Researcher: The target is the energy transducer TonB from Desulfuromonadales, possibly just one domain: MGEELLQASFGTREGPKVVGLKPEYPLRARRLNKEGLVLVQLHLDRKGKLNQARVVEKAGYGFDEAALTAVKEAKFLPASRNGQSVACLALLPIRFRLRAGL

The starting binder is a nanobody, numbered sequentially rather than by an antibody scheme: QVQLQESGGGLVQPGGSLRLSCAASGSISSIPIMGWYRQVPGKERELVATILRSDRTLFADSARGRFTISRGNAKNTVYLQMNNLKPEDTAVYYCWSAVGGVDYGGTWGQGTQVTVSS

The predicted pose of the binder on its target:
């Protein structure tokens, strides 16, 4: 293992932030009334640029592709450490649910 | 909504071991993805370990080789076995789950203190 990369989480004060995450519900999943959770691992640099996105927990039915597309189109703010922007590896859960499932 | 309850923290000497547990409850429709993060005061919360629905695991480099994560017989409970503890492992440890969050970011427990000191 080479250099140690900060492993961070979305939803914390110092973690990375995502802007404009708008995954499109797959037509096949909607037609079959499927819901799902995709877990994506993101490598963000110290400027918030997305270097890599990898699905680490799949949901099928087109959800995995929809999640990756949304992540690649979103913008990110980098994680911080002691007030300094840093690169990070972060897990982002992306939940797909149907509105009628209230 | 999903609630997470951690336990097992405490004071331990360097080289010692602790086992943390986390139970998920509430509206759980599938085997939850769960994990552990930790936070030293004044610093950001960082990943320690995650266990996926398939029981594959992800570890931070600092934890690999010393810590293991597993599920109990009830698939909504996970354990973090921490061996060969060092003072730098001192932190509040939070259980986290990808299931039960509103949009993203998951759900957090309230945390359990681990202190490694002679």
């Amino acid at each position: 293992m080479g250099e140690e990369l900060l492993q961070a989480s979305f939803g914390t004060r110092e973690g990375p932030k995502v802007v404009g995450l708008k995954p499109e519900y797959p037509l096949r999943a909607r037609r079959l009334n499927k819901e799902g959770l995709v877990l994506v691992q993101l490598h963000l640099d110290r400027k918030g640029k997305l270097n890599q996105a990898r699905v680490v927990e799949k949901a099928g039915y087109g959800f995995d592709e929809a999640a990756l597309t949304a992540v690649k189109e979103a913008k990110f703010l980098p994680a911080s450490r002691n007030g300094q922007s840093v690169a990070c590896l972060a897990l982002l859960p992306i939940r797909f649910r149907l509105r009628a499932g209230l | 909504q999903v609630q997470l309850q951690e336990s097992g923290g405490g004071l331990v000497q360097p080289g010692g071991s602790l086992r943390l547990s986390c139970a998920a409850s509430g509206s759980i429709s599938s085997i939850p993805i769960m994990g552990w993060y930790r936070q030293v005061p004044g610093k950001e919360r960082e990943l320690v370990a995650t266990i996926l629905r398939s029981d594959r695991t992800l570890f931070a480099d600092s934890a690999r080789g010393r810590f293991t994560i597993s599920r109990g017989n009830a698939k909504n409970t996970v354990y973090l076995q921490m061996n060969n503890l060092k003072p730098e492992d001192t932190a509040v440890y939070y259980c986290w789950s990808a299931v039960g969050g509103v949009d993203y970011g998951g759900t957090w427990g309230q945390g359990t203190q681990v202190t490694v000191s002679s």

Where do they meet?

Modeller: Every structure and binding verdict here comes from a prediction, with nothing measured. The binder's CDR2 meets target V56, E57, K58 and L91, while its CDR1 residue I33 rests on target L39 and E57. CDR3 covers a hydrophobic patch of target V18, L21, L92 and P93. The framework lies along the target's N-terminal loop, and binder E44 forms a salt bridge with target R81.

Researcher: With that design as the reference, what do T50W, L58V and G106M do?

Modeller: By the model, this mutant is far less likely to bind. Binder T50 and L58 in CDR2 rest against target L91, and binder G106 in CDR3 grazes target P93. No reliable pose emerges afterwards. The added bulk may crowd this strand, but the changes cannot be judged separately.

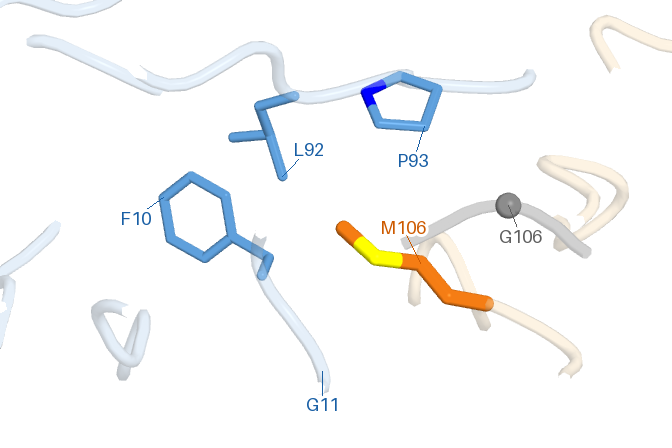
Binder G106M beside target F10, G11, L92 and P93, with the old side chain gray, the new one orange and target residues blue. These views use one predicted model apiece and draw its polar contacts as dashes; some don't hold up in repeat predictions, and the text doesn't count them.

Researcher: What about R53P with G105R?

Modeller: The model makes binding far less likely and cannot place the mutant with confidence. Binder R53 in CDR2 forms a salt bridge with target E57 and a hydrogen bond to the target K58 backbone, and proline can do neither. Arginine may also be too large in CDR3, where binder G105 brushes target F10 and P93.

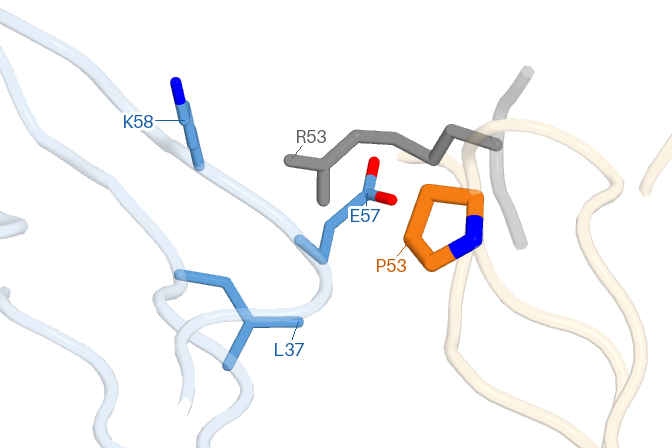
Binder R53P beside target L37, E57 and K58.

Researcher: And S54R with F59W, both in CDR2?

Modeller: This mutant is far more likely to bind, by the model, and becomes the reference. Binder S54 and F59 only skim target E57 and Q7 respectively, and neither replacement holds a steady contact. The gains lie elsewhere: binder P32 meets target L37, binder R53 hydrogen-bonds to that residue's backbone, and binder R56 forms a salt bridge with target E57. The effect may therefore be indirect, through how the loop sits.

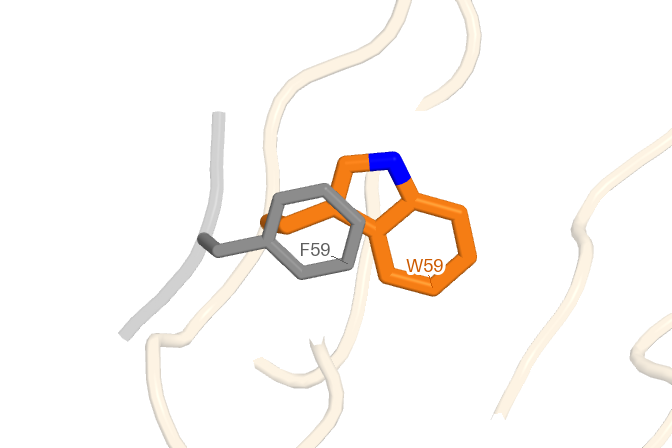
Binder F59W, with no target residue close enough to draw.

Researcher: How do R53K and R56G fare?

Modeller: They leave the design far less likely to bind in the model, with no dependable pose. These CDR2 arginines pair with target E57 and hydrogen-bond to the backbone of target L37, V56 and K58. Lysine keeps the charge without arginine's branched hydrogen-bonding tip, and glycine offers no side chain, so that network probably unravels.

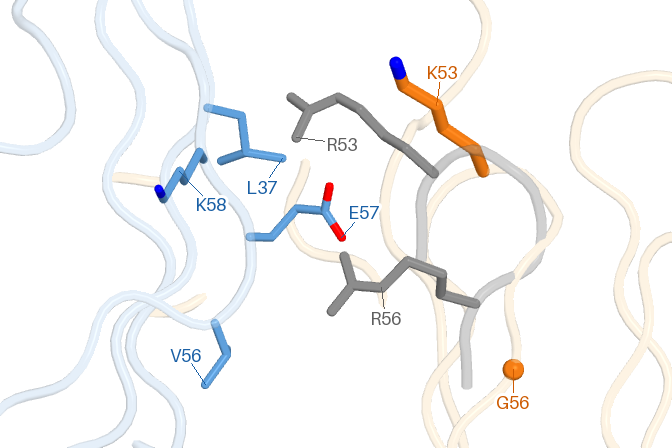
Binder R53K and R56G, laid onto the earlier pose, with target L37, V56, E57 and K58.

Researcher: What happens with R53F, L58F and G105V?

Modeller: Binding is predicted to be far less likely, and the placement becomes uncertain. Phenylalanine cannot replace binder R53's salt bridge to target E57, and is bulkier than binder L58 against target L91. Binder G105 makes a backbone hydrogen bond with target P93, which a branched valine might disturb.

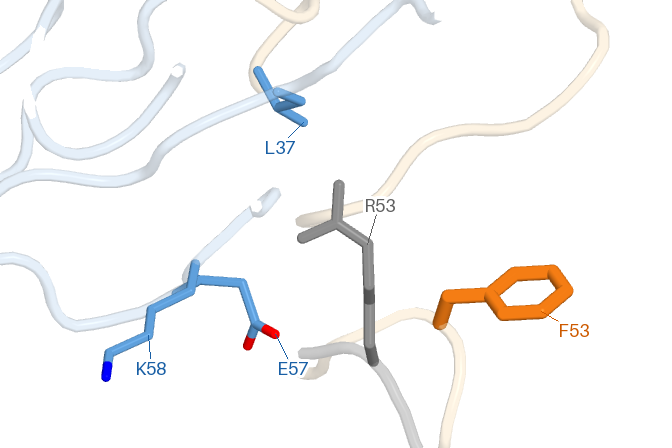
Binder R53F, laid onto the earlier pose, with target L37, E57 and K58.

Researcher: And L52F with Y104F?

Modeller: The model rates this mutant far less likely to bind and finds no convincing pose. Binder L52 in CDR2 leans on target E57, while binder Y104 in CDR3 sits among target V18, L21 and L92. Either the larger ring at 52 or the missing hydroxyl at 104 could be responsible; the contacts do not say which.

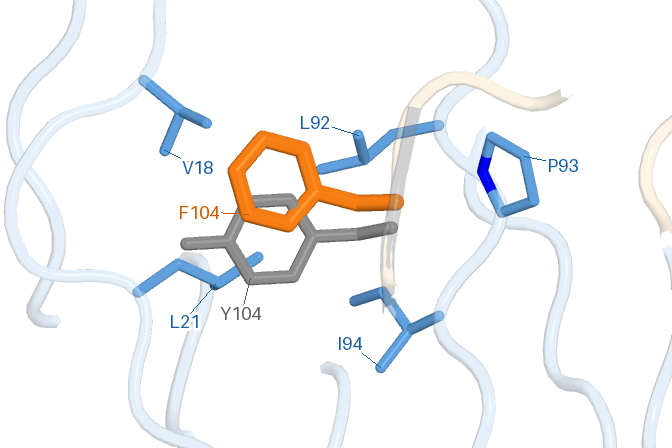
Binder Y104F among target V18, L21, L92, P93 and I94.

Researcher: What comes of I33Y, D103E and G105M?

Modeller: The mutant is less likely to bind, by the model. Binder Y33 keeps contact with target L37 and L39 but loses target E57. In CDR3, binder 103 and 105 lose their backbone hydrogen bonds with target R95 and P93, and CDR2 loses its bonds to the target V56 and K58 backbone. New contacts from binder M105 to target F10 and binder L52 to target V56 apparently do not compensate.

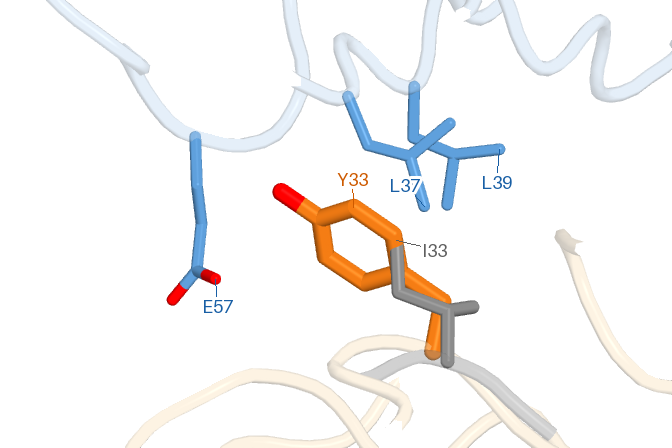
Binder I33Y beside target L37, L39 and E57.

Researcher: What about I31D, W59F and V102G?

Modeller: The model finds this mutant more likely to bind, so it becomes the reference. Binder 31 in CDR1 has no steady contact before or after. The restored binder F59 grazes target Q7, and binder G102 in CDR3 now brushes target R95 and R97. Some packing against target L37 and E57 is lost, so the contacts do not explain the gain, though glycine might let CDR3 turn more easily.

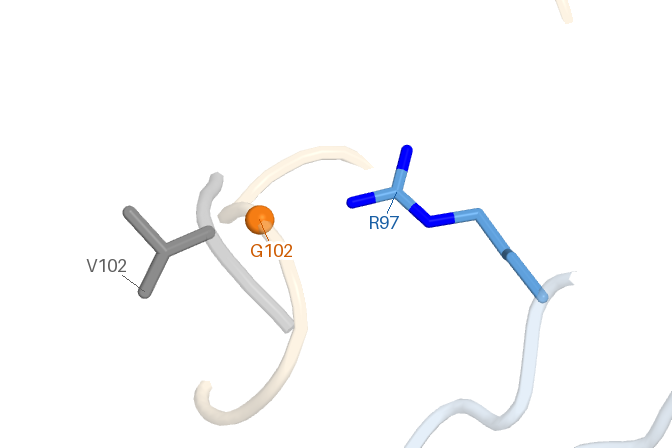
Binder V102G beside target R97.

Researcher: How do V99S, Y104S and G106D in CDR3 fare?

Modeller: They make binding far less likely in the model, and no trustworthy pose remains. Serine cannot fill binder Y104's place against target V18, L21 and I94. The other changes put polar groups where binder V99 skims target L37 and R95 and binder G106 skims target P93, probably a poor match for a largely nonpolar surface.

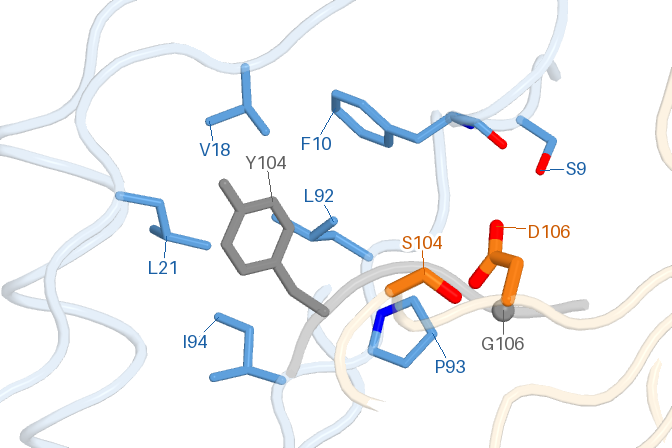
Binder Y104S and G106D, laid onto the earlier pose, with target F10, V18, L21, L92, P93 and I94.

Researcher: And I33V, R56H and A98W?

Modeller: This mutant is far less likely to bind, by the model, and cannot be placed reliably. Valine shortens binder I33 against target L39 and E57, and histidine is unlikely to keep binder R56's salt bridge to target E57. Binder A98 in CDR3 fits against target L37 and P93, where tryptophan may lack room.

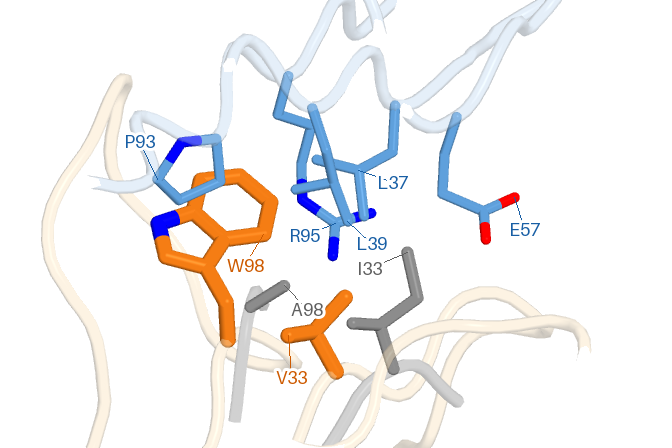
Binder A98W and I33V with target L37, L39, E57, P93 and R95.

Researcher: What do L58I and G106F do?

Modeller: Predicted binding becomes far less likely. Binder F106 settles against target L91 and P93, and contacts appear with target A8 and R95. However, binder I58 only grazes target L91, binder W96 leaves target P93, and binder Y104 leaves target I94. The new ring may win its contacts by displacing existing ones.

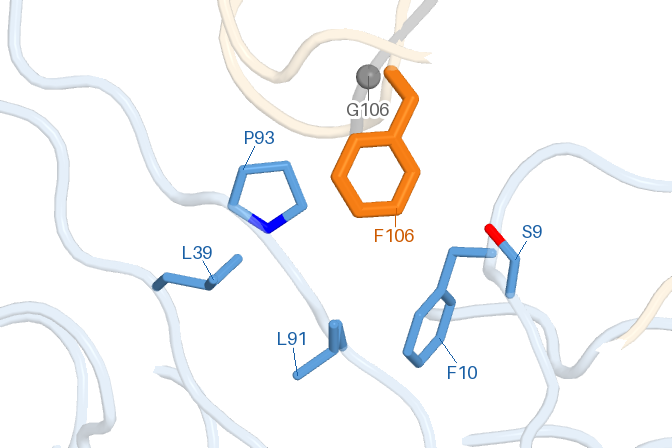
Binder G106F with target S9, F10, L39, L91 and P93.

Researcher: And F59L with G106R?

Modeller: By the model, the pair makes binding far less likely, leaving no clear pose. Binder F59 and G106 touch target Q7 and P93 only lightly, so little direct contact is at stake. A long, charged arginine may fit badly beside the target's hydrophobic strand, although its effect is not isolated.

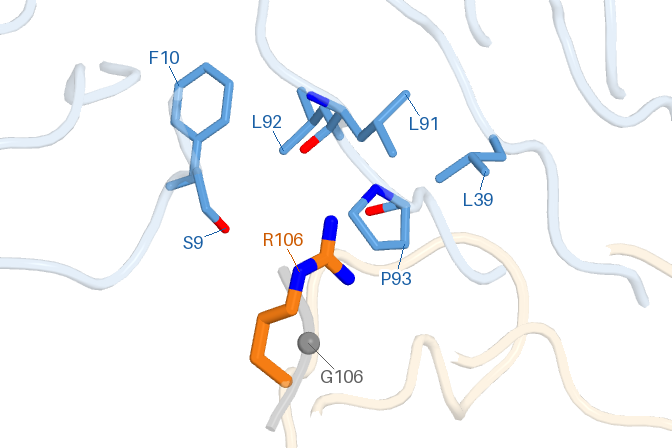
Binder G106R, laid onto the earlier pose, with target S9, F10, L39, L91, L92 and P93.

Researcher: What about L52N, R53K and G102W?

Modeller: The mutant comes out far less likely to bind, and its modelled position is uncertain. Asparagine makes binder 52 polar near target L39 and V56, while lysine may not reproduce binder R53's hold on target E57 and K58. Tryptophan replaces the flexible binder G102 beside target R95 and R97. Any of these could contribute.

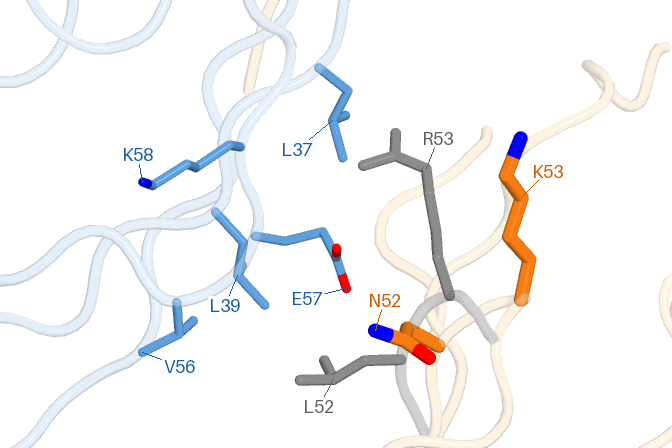
Binder R53K and L52N, laid onto the earlier pose, with target L37, L39, V56, E57 and K58.

Researcher: How do G101R and D103V in CDR3 fare?

Modeller: This mutant is more likely to bind, by the model, and becomes the reference. Binder V103 gives up the aspartate's salt bridge to target R97, but keeps the backbone bond with target R95 and rests on target P23. Binder R101 merely brushes target R95 and R97, where glycine had no steady contact. The backbone of binder A98 and G100 gains hydrogen bonds to these target arginines, suggesting a better-seated loop.

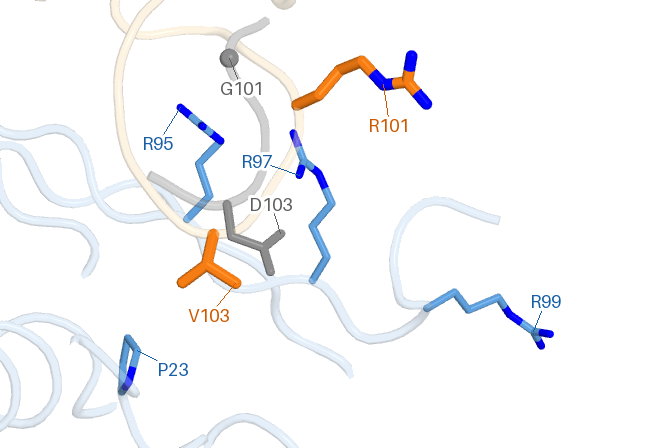
Binder D103V and G101R with target P23, R95, R97 and R99.

Researcher: What happens with R53N and R101L?

Modeller: The model judges binding far less likely and yields no reliable pose. Asparagine is short and neutral, so it cannot keep binder R53's salt bridge to target E57. Binder R101 only skims target R95 and R97, which makes position 53 the likelier cause, though that is an inference.

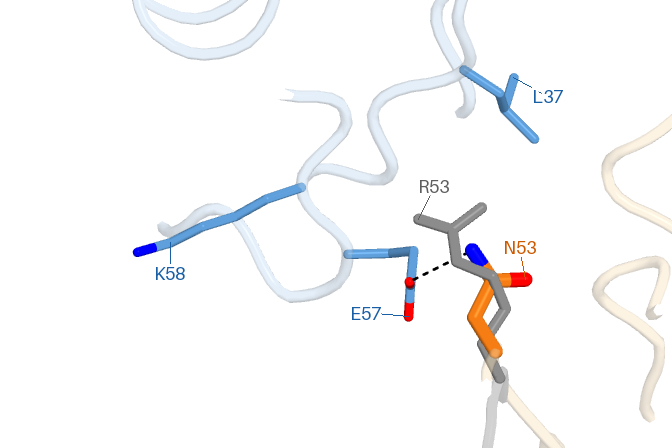
Binder R53N beside target L37, E57 and K58.

Researcher: And T50E, R53N and Y104E?

Modeller: That mutant is far less likely to bind, by the model, with no convincing placement. Binder 53 again loses the charge that pairs with target E57. Glutamates arrive at binder 50, near target L91, and at binder 104, among target V18, L21, L92 and I94. Burying charges against such nonpolar residues is probably costly.

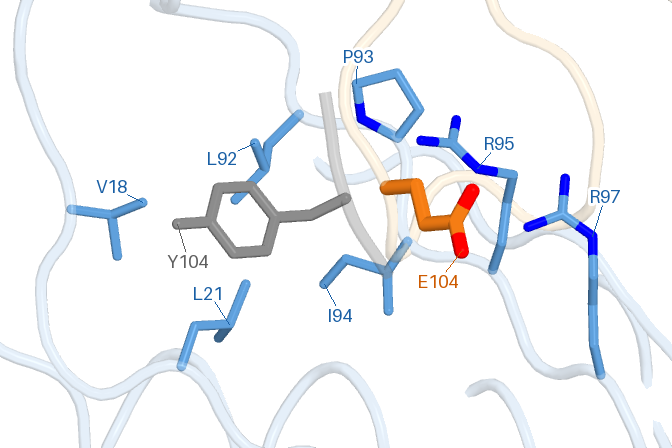
Binder Y104E, laid onto the earlier pose, with target V18, L21, L92, I94 and R95.

Researcher: What do L52M and G102N do?

Modeller: They make the design far less likely to bind in the model. Binder M52 keeps contact with target E57 and adds target V56. But binder N102 loses glycine's backbone hydrogen bonds to target R95 and R97, and binder A98 and G100 lose bonds there too. The turn may need glycine's flexibility.

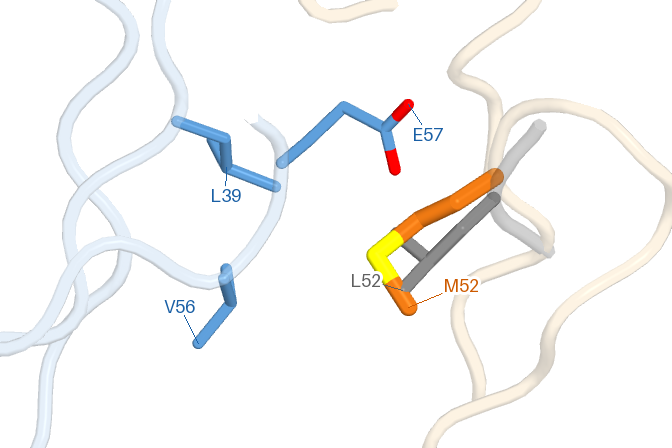
Binder L52M beside target L39, V56 and E57.

Researcher: What about R53S, V99A and G105A?

Modeller: By the model, this mutant is far less likely to bind. Binder S53 hydrogen-bonds to target E57 but lacks the salt bridge and the bond to target K58. Binder A99 grazes target R95, as valine does. Binder A105 loses the backbone bonds to target P93 and R95, hinting that even a methyl group is awkward here.

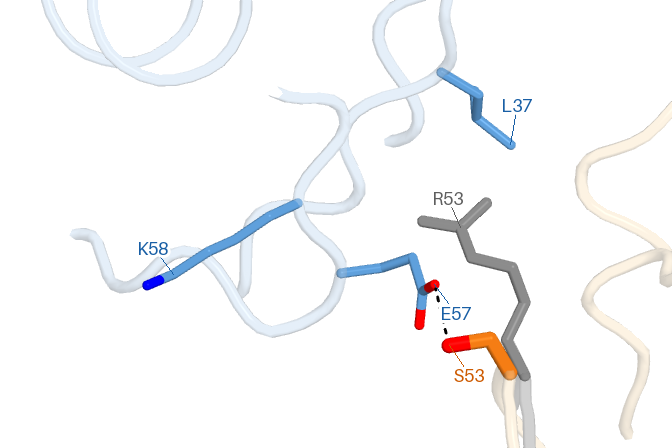
Binder R53S beside target L37, E57 and K58.

Researcher: Which design is best overall?

Modeller: The one carrying I31D, S54R, G101R, V102G and D103V, with F59 restored, which the model finds far more likely to bind than the start: QVQLQESGGGLVQPGGSLRLSCAASGSISSDPIMGWYRQVPGKERELVATILRRDRTLFADSARGRFTISRGNAKNTVYLQMNNLKPEDTAVYYCWSAVGRGVYGGTWGQGTQVTVSS

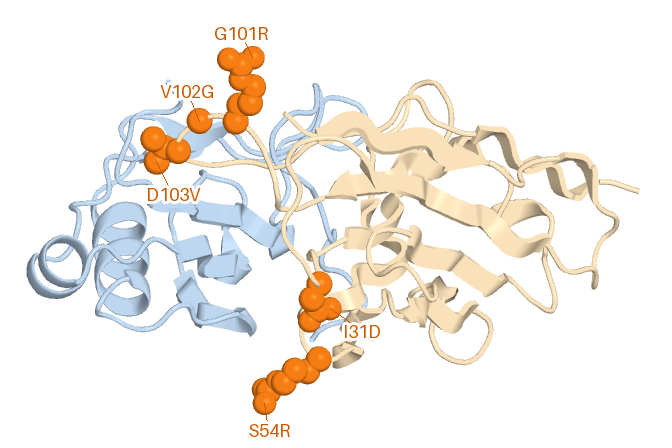
The whole final complex, with the target pale blue, the binder pale orange and side chains that differ from the start as orange spheres.

Researcher: What does this target want from a binder?

Modeller: The predictions favor arginines at binder 53 and 56, pairing with target E57 and the nearby backbone. They favor a CDR3 whose backbone bonds to target P93, R95 and R97, with glycine at binder 102 and 105, valine at binder 103 against target P23, and binder Y104 in the hydrophobic patch. Binder I33, L52, L58, W96 and a small A98 supply nonpolar packing, while the framework holds the target's N-terminal loop and R81.

They disfavor mutants that replace binder R53 or Y104, or add bulk at binder 98, 102, 105 or 106. Since the changes always come in groups, each of these preferences is an inference.